Designing a minibinder against ribosomal protein bS6

This site on bS6, a protein of the small ribosomal subunit from the Bacteroidota/Chlorobiota group, mixes two kinds of chemistry. Hydrophobic side chains are spread over a sheet, a loop and a helix, with arginines among them, so a binder has to cover nonpolar surface while leaving those charges paired or solvated.

The target sequence was: MGIRRSYETTYIINAVLEDAEIEAVIQRVNSFITDQGGKIVEENQWGRRRLAYPIEKKYNGFYVHSVFELDADVLPQLERYFNLEESIMRHLTMQFDSKLHEFRKVRAEAQAARAAQMAEESKAASNGFKKSDEFEDIEIGEE

The starting design was a minibinder of 63 residues in three helices: SLLQVMQYGFIDALMLFEGEEPSDEMYEKMFNYAKNFAKEFGYTNDEEIEKTFKKVFKKWISQ

Predicted complex (target, then binder):
């Protein structure tokens, strides 16, 4: 038996596939892991996104993030599975680090909160500009 | 490790800048994002940060 470790992976499925086919790909990945004695701890389907960097002239992908347990000596087989599966365009697998995982979550939440705050400030500034336009219209109407 | 931190920052940058066209400017945006991510985690060596980001990016592209 190999050493049991926790891993996480982010993989990108070809987004031209229909939802049912994408789900089938995800379930095949999960089955490969569990058939090797692994355990899926967490799965986050981040969904269809336009890629910031196109992959072989493909501009869209379906992002899946998974945290799983697996024997370390089995991990190369999973890497090969990802490489041979044509529906999976890219993958990145790394050993799970709980401190880094928590840091990433906290940072993402803070950035989302900042983005929401900036959107509100921009909206407030736009409303102020509209008030200025309304005032100018009133002046014109006095003619 | 710095490698793990840069891998996370890279993936987050990919999702953050979705829909933008690939370019040297996009590369720099992604690099600066991942650099700030690493500095917030506690890494301060700009040369190692850049070296590590280039390694992660090249590996991703070459898949």
């Amino acid at each position: 038996m190999g050493i049991r470790r926790s891993y996480e992976t982010t993989y990108i499925i070809n987004a031209v596939l229909e939802d049912a086919e994408i789900e089938a790909v995800i379930q095949r990945v999960n089955s490969f892991i569990t058939d090797q004695g692994g355990k899926i701890v967490e799965e986050n389907q981040w969904g269809r996104r336009r890629l910031a960097y196109p992959i072989e002239k493909k501009y869209n992908g379906f992002y899946v993030h998974s945290v799983f347990e697996l024997d370390a000596d089995v991990l190369p087989q999973l890497e090969r599975y990802f490489n041979l599966e044509e529906s999976i365009m890219r993958h990145l697998t790394m050993q799970f680090d709980s401190k880094l995982h928590e840091f990433r979550k906290v940072r993402a939440e803070a950035q989302a909160a900042r983005a929401a705050q900036m959107a509100e400030e921009s909206k407030a500034a736009s409303n102020g500009f509209k008030k200025s336009d309304e005032f100018e219209d009133i002046e014109i109407g006095e003619e | 490790s710095l490698l793990q931190v840069m891998q996370y920052g890279f993936i987050d940058a990919l999702m953050l800048f979705e829909g933008e066209e690939p370019s040297d400017e996009m590369y720099e945006k992604m690099f600066n994002y991942a650099k700030n991510f690493a500095k917030e985690f506690g890494y301060t060596n700009d040369e190692e940060i850049e070296k590590t980001f280039k390694k992660v990016f090249k590996k991703w592209i070459s898949q």

All structures and effects on binding described here were computed, and none has been tested experimentally. Each variant was made from the parent, meaning the best design up to that point.

E40R+W60A came out behind the starting design in the prediction. Binder E40, in helix 2, had lain against target F103 and formed a salt bridge with target R107. Binder W60, in helix 3, had covered target I12 and R90. The variant could not be placed reliably on the target. Charge repulsion and loss of the large indole ring were both plausible causes, but they could not be separated.

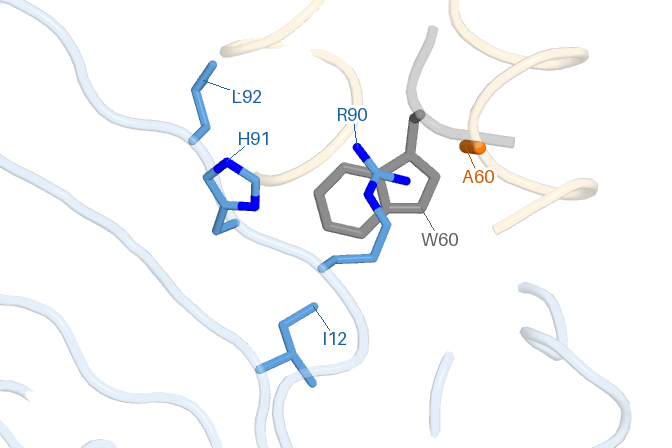
W60A is shown with target I12, R90, H91 and L92, with the old side chain gray, the new one orange and the target residues blue. Dashes in these pictures mark polar contacts in a single prediction; the text follows the consensus of the predictions, so the two can differ.

F17I left predicted affinity about unchanged and was not kept. Both side chains at this helix 1 position only grazed target A52, which suggested that the aromatic ring contributed little to the interface.

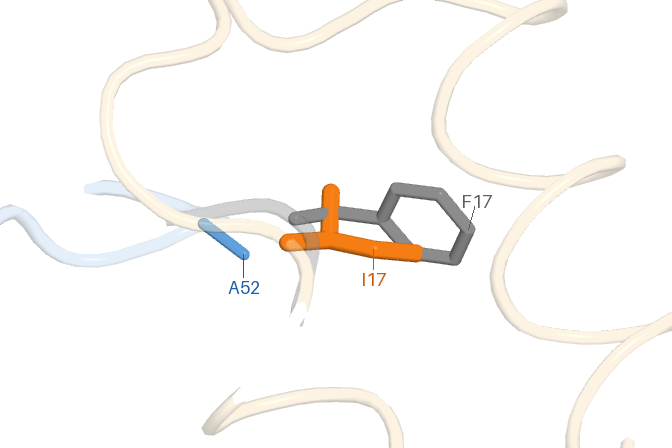
F17I is shown beside target A52.

With I11E+M15D+E20H, predicted affinity decreased. In binder helix 1, I11 had rested on target L92, and M15 on target W46, R49 and Y63, whereas binder loop residue E20 was peripheral. No dependable model of the new complex emerged. Carboxylates are costly to strip of water, so placing them against largely nonpolar surface was a likely problem, although no single substitution could be blamed.

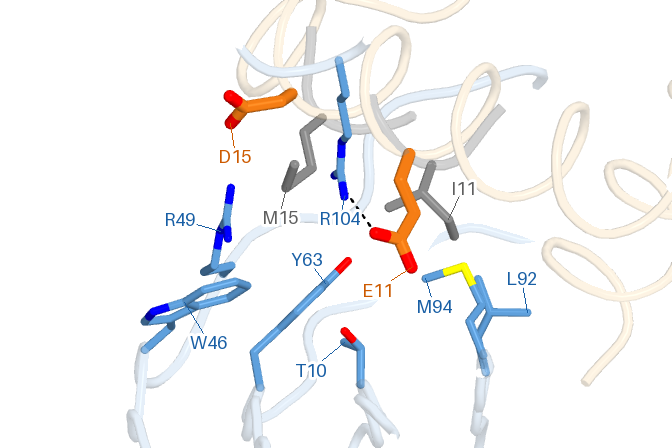
I11E and M15D are shown among target residues including W46, R49, Y63 and L92.

Y8E+M15W+Y33T also fell behind in the prediction. Binder Y8 had lain across target M94, L100 and R104 and hydrogen-bonded to target E8, while binder Y33 had hydrogen-bonded to target R107 and Q111. The variant's binding mode was uncertain. The new glutamate may have repelled target E8, the tryptophan may have crowded the patch around target W46, and threonine probably lacked the reach of tyrosine.

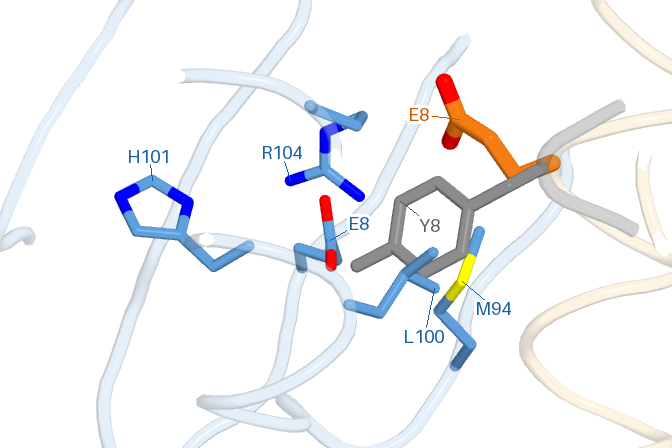
Y8E is shown with target E8, M94, L100, H101 and R104.

For E20Q+F41L, the prediction was about level, and the starting design remained the parent. Binder Q20 stayed at the fringe of target L51 and A52. In helix 2, leucine preserved the contact that F41 had made with target F103 but lost the one with target L100, which seemed dispensable in this combination.

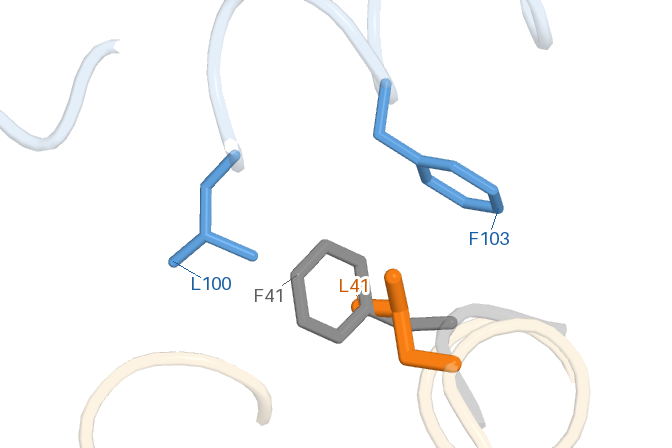
F41L is shown next to target L100 and F103.

D12E+M26L increased predicted affinity and became the parent. In helix 1, the longer acid formed its salt bridge with target R107 instead of R104, and binder Y8 gained a hydrogen bond to target R104. In helix 2, leucine took over methionine's contact with target Y53. Greater reach for the carboxylate or a less flexible neighbor for the tyrosine could each have helped, but neither was tested alone.

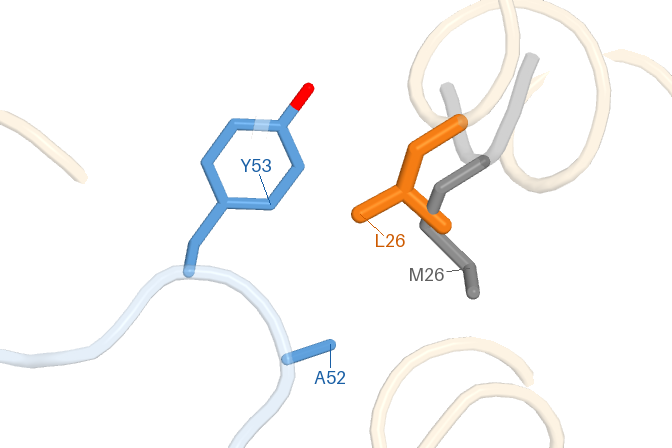
M26L is shown with target A52 and Y53.

Q4N made no appreciable difference to the prediction and was set aside. Near the start of helix 1, glutamine had touched target M94 and hydrogen-bonded to the backbone of target Q95. The shorter asparagine only skimmed that region, so those interactions appeared to matter little.

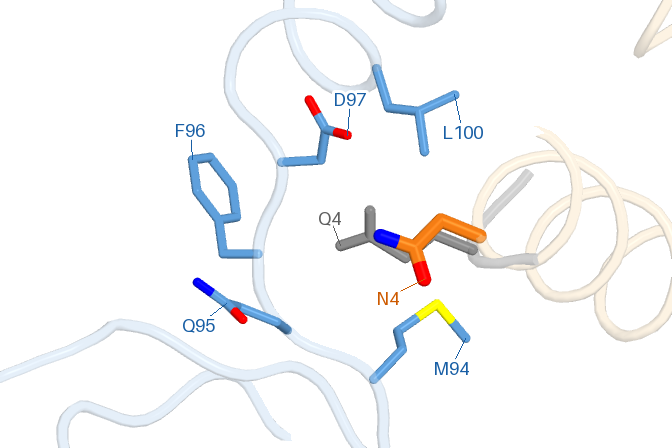
Q4N is shown near target M94, Q95, D97 and L100.

Predicted affinity held steady with L16E, and the parent was retained. Neither side chain at this helix 1 position made a persistent contact with the target, so the new charge could presumably remain in water.

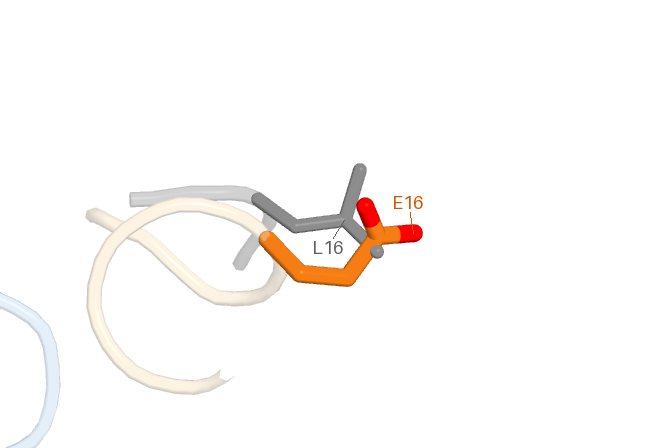
L16E is shown with no target residue near enough to draw.

Q4N+F37M came out roughly even in the prediction and was not adopted. Asparagine again gave up the hydrogen bond to target Q95. In helix 2, F37 had spanned target L100, F103 and R107, and methionine still met F103 and R107. An aromatic ring therefore seemed unnecessary at binder position 37.

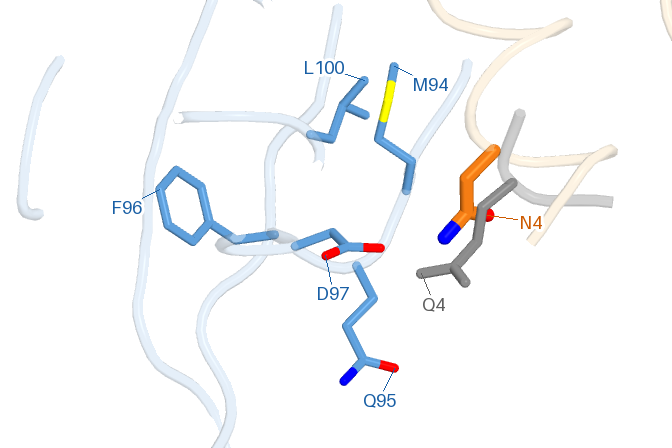
Q4N is shown alongside target M94, Q95, F96, D97 and L100.

Q4F+Y8T+E40W decreased predicted affinity. The substitutions removed the amide that bonded to target Q95, the ring that covered target M94, L100 and R104, and the acid paired with target R107. The new complex was too uncertain to interpret. Both variants lacking binder Y8 had now lost ground, which pointed to a role for that ring, though each carried other substitutions.

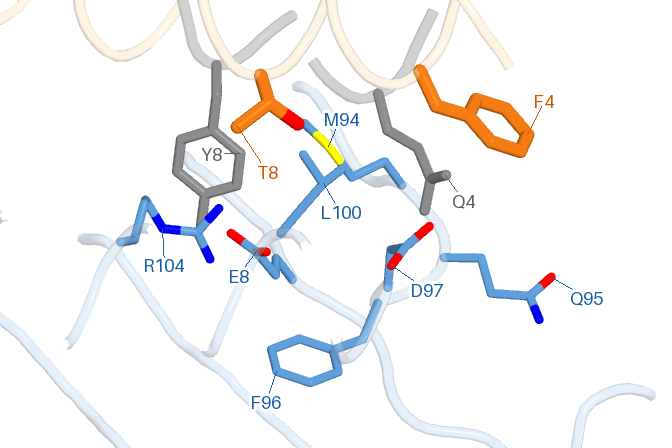
Y8T and Q4F are shown with target residues including E8, M94, Q95, L100 and R104.

S1K+E12Q+W60E came out far behind in the prediction. Binder S1 had only brushed target D97, but E12 had paired with target R107, and W60 had covered target I12, R90 and L92. No convincing arrangement was found for the variant. Exchanging the indole for a carboxylate and removing the salt bridge were both likely costs. Because binder W60 had again been replaced along with other residues, its importance remained an inference.

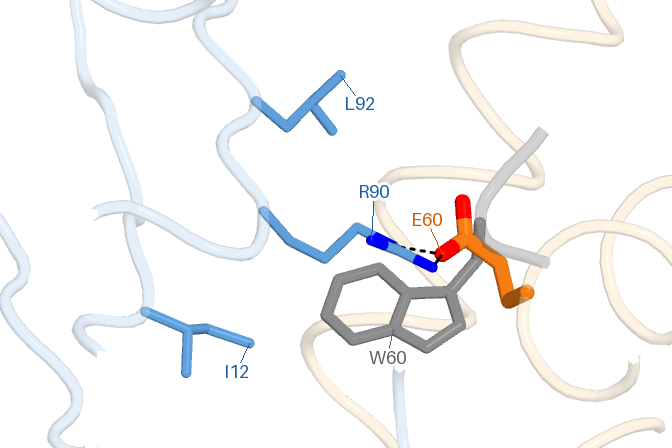
W60E is shown with target I12, R90 and L92.

I61M came out ahead in the prediction and was carried forward. Near the end of helix 3, methionine met target Y53 as isoleucine had. Elsewhere, binder L26 gained contact with target A52, and binder Q7 with target L92, while binder S23 lost a backbone hydrogen bond to target Y53. The unbranched side chain may have let the binder settle more comfortably around the tyrosine.

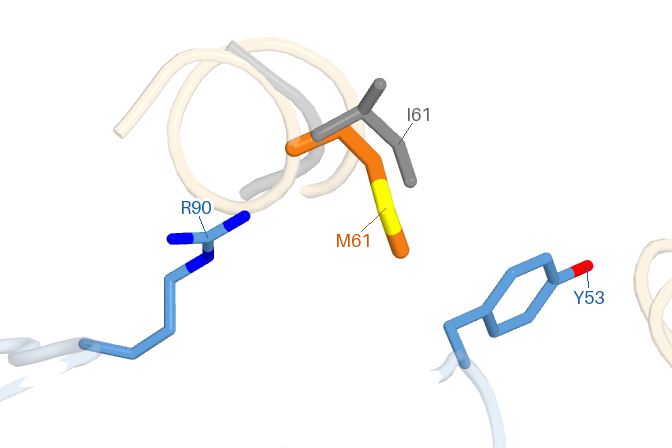
I61M is shown with target Y53 and R90.

Predicted affinity increased again with I49M, which joined the parent. Neither residue at this helix 3 position touched the target consistently, although binder W60 gained contact with target H91. An effect on the binder's own packing was possible, but the contacts did not explain the result.

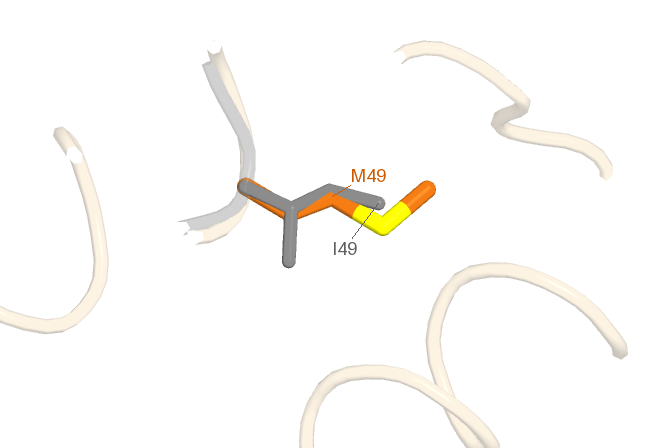
I49M is shown without target residues, none being close enough to draw.

Q7R lowered predicted affinity and was dropped. Arginine in helix 1 retained glutamine's contacts with target L92 and M94. Binder Y8 gained interactions with target E8 and L100, while binder W60 lost target H91. These shifts offered no clear explanation, though a positive charge may have been unwelcome over a nonpolar patch on an arginine-rich face.

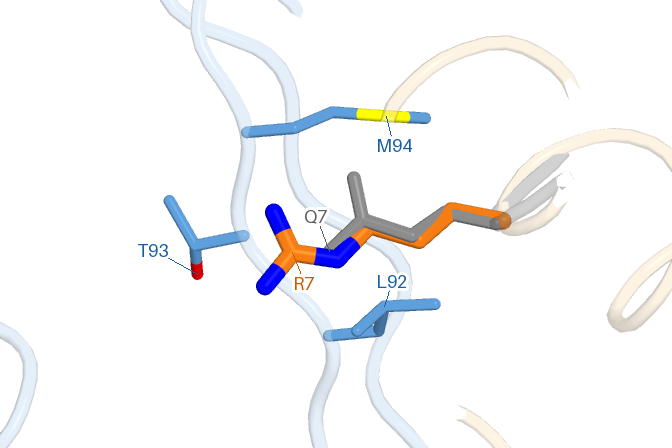
Q7R is shown beside target L92, T93 and M94.

Q4N+E21P+F37I moved ahead in the prediction and became the parent. Binder N4 lost the hydrogen bond to target Q95, P21 lightly touched target A52, and I37 kept target F103 and R107 while releasing L100 and R104. Meanwhile, binder Y8 gained contact with target L100 and F103, and binder E12 paired with target R104. Proline may have stiffened the binder loop, and isoleucine may have made room for its neighbors. Q4N alone had been neutral in an earlier parent, so the other two were the likelier contributors.

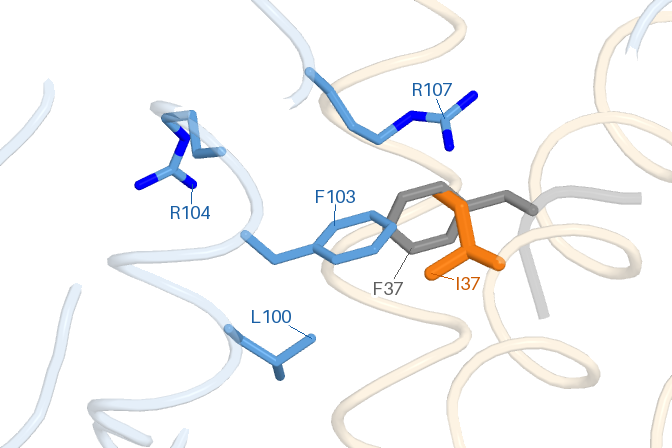
F37I is shown with target L100, F103, R104 and R107.

With I37V, predicted affinity decreased, so isoleucine stayed. Valine, one carbon smaller, still touched target F103 but no longer reached R107. Binder V5 also lost target L100, and binder E12 lost its salt bridge to target R104. Phenylalanine, methionine and isoleucine had all been accommodated here, suggesting that valine was too small.

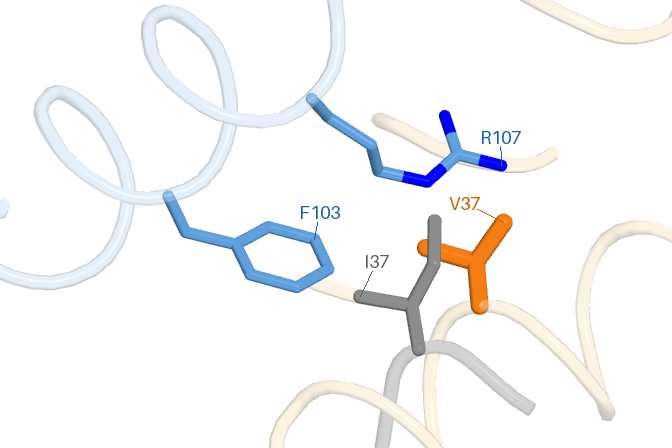
I37V is shown with target F103 and R107.

M15L+Y33F+K51R increased predicted affinity and was kept. Binder L15 occupied methionine's place against target W46, R49 and Y63. Binder F33 lay against target R107, to which the tyrosine had hydrogen-bonded, and binder position 51 in helix 3 had no lasting target contact before or after. A less flexible leucine or a ring lying along the arginine might have helped, but the contributions were not isolated.

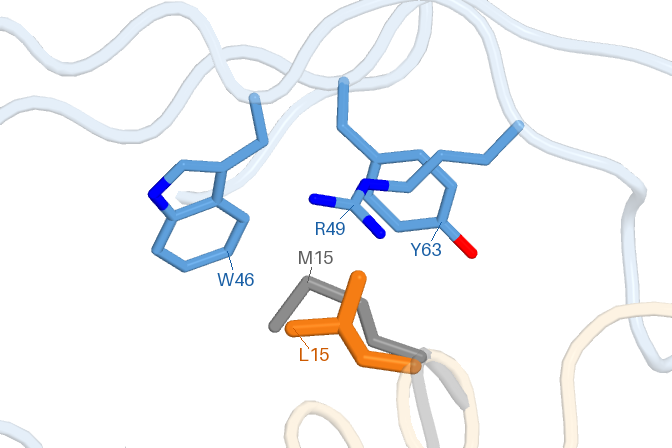
M15L is shown with target W46, R49 and Y63.

That variant was the best overall and came out far ahead of the start in the prediction. It carried Q4N+D12E+M15L+E21P+M26L+Y33F+F37I+I49M+K51R+I61M.

Its sequence was: SLLNVMQYGFIEALLLFEGEPPSDELYEKMFNFAKNIAKEFGYTNDEEMERTFKKVFKKWMSQ

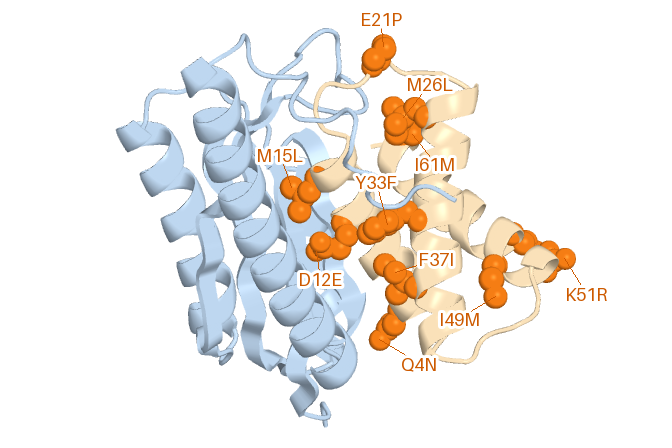
The final complex is shown with the target pale blue, the binder pale orange and the side chains that differ from the start as orange spheres.

Taken together, the predictions favored hydrophobic coverage of all three parts of the site. On the target sheet, the final model placed binder W60 over target I12, R90, H91 and L92, binder I11 on target T10 and L92, and binder L15 against target W46, R49 and Y63. In the target loop, Y53 was surrounded by the nonpolar binder residues P22, L26, M30, F57 and M61. Binder Y8 bridged target M94 and the target helix, where binder I37 and F41 met target F103 and binder F33 met target R107. Large aromatics appeared to suit binder positions 8 and 60, aliphatic side chains positions 11, 15 and 26, methionine position 61, and a hydrophobic residue larger than valine position 37.

The favored design also set acids against target arginines, pairing binder E12 with target R104 and binder E18 with target R49, while neutral glutamine was preferred to arginine at binder position 7. Binder positions 4, 16, 17 and 20 tolerated some change. The predictions argued against Q7R and I37V most directly. Less certainly, because the substitutions came in groups, they also disfavored putting acids on the hydrophobic patches, removing the rings of binder Y8 and W60, and giving up the negative charge at binder positions 12 and 40.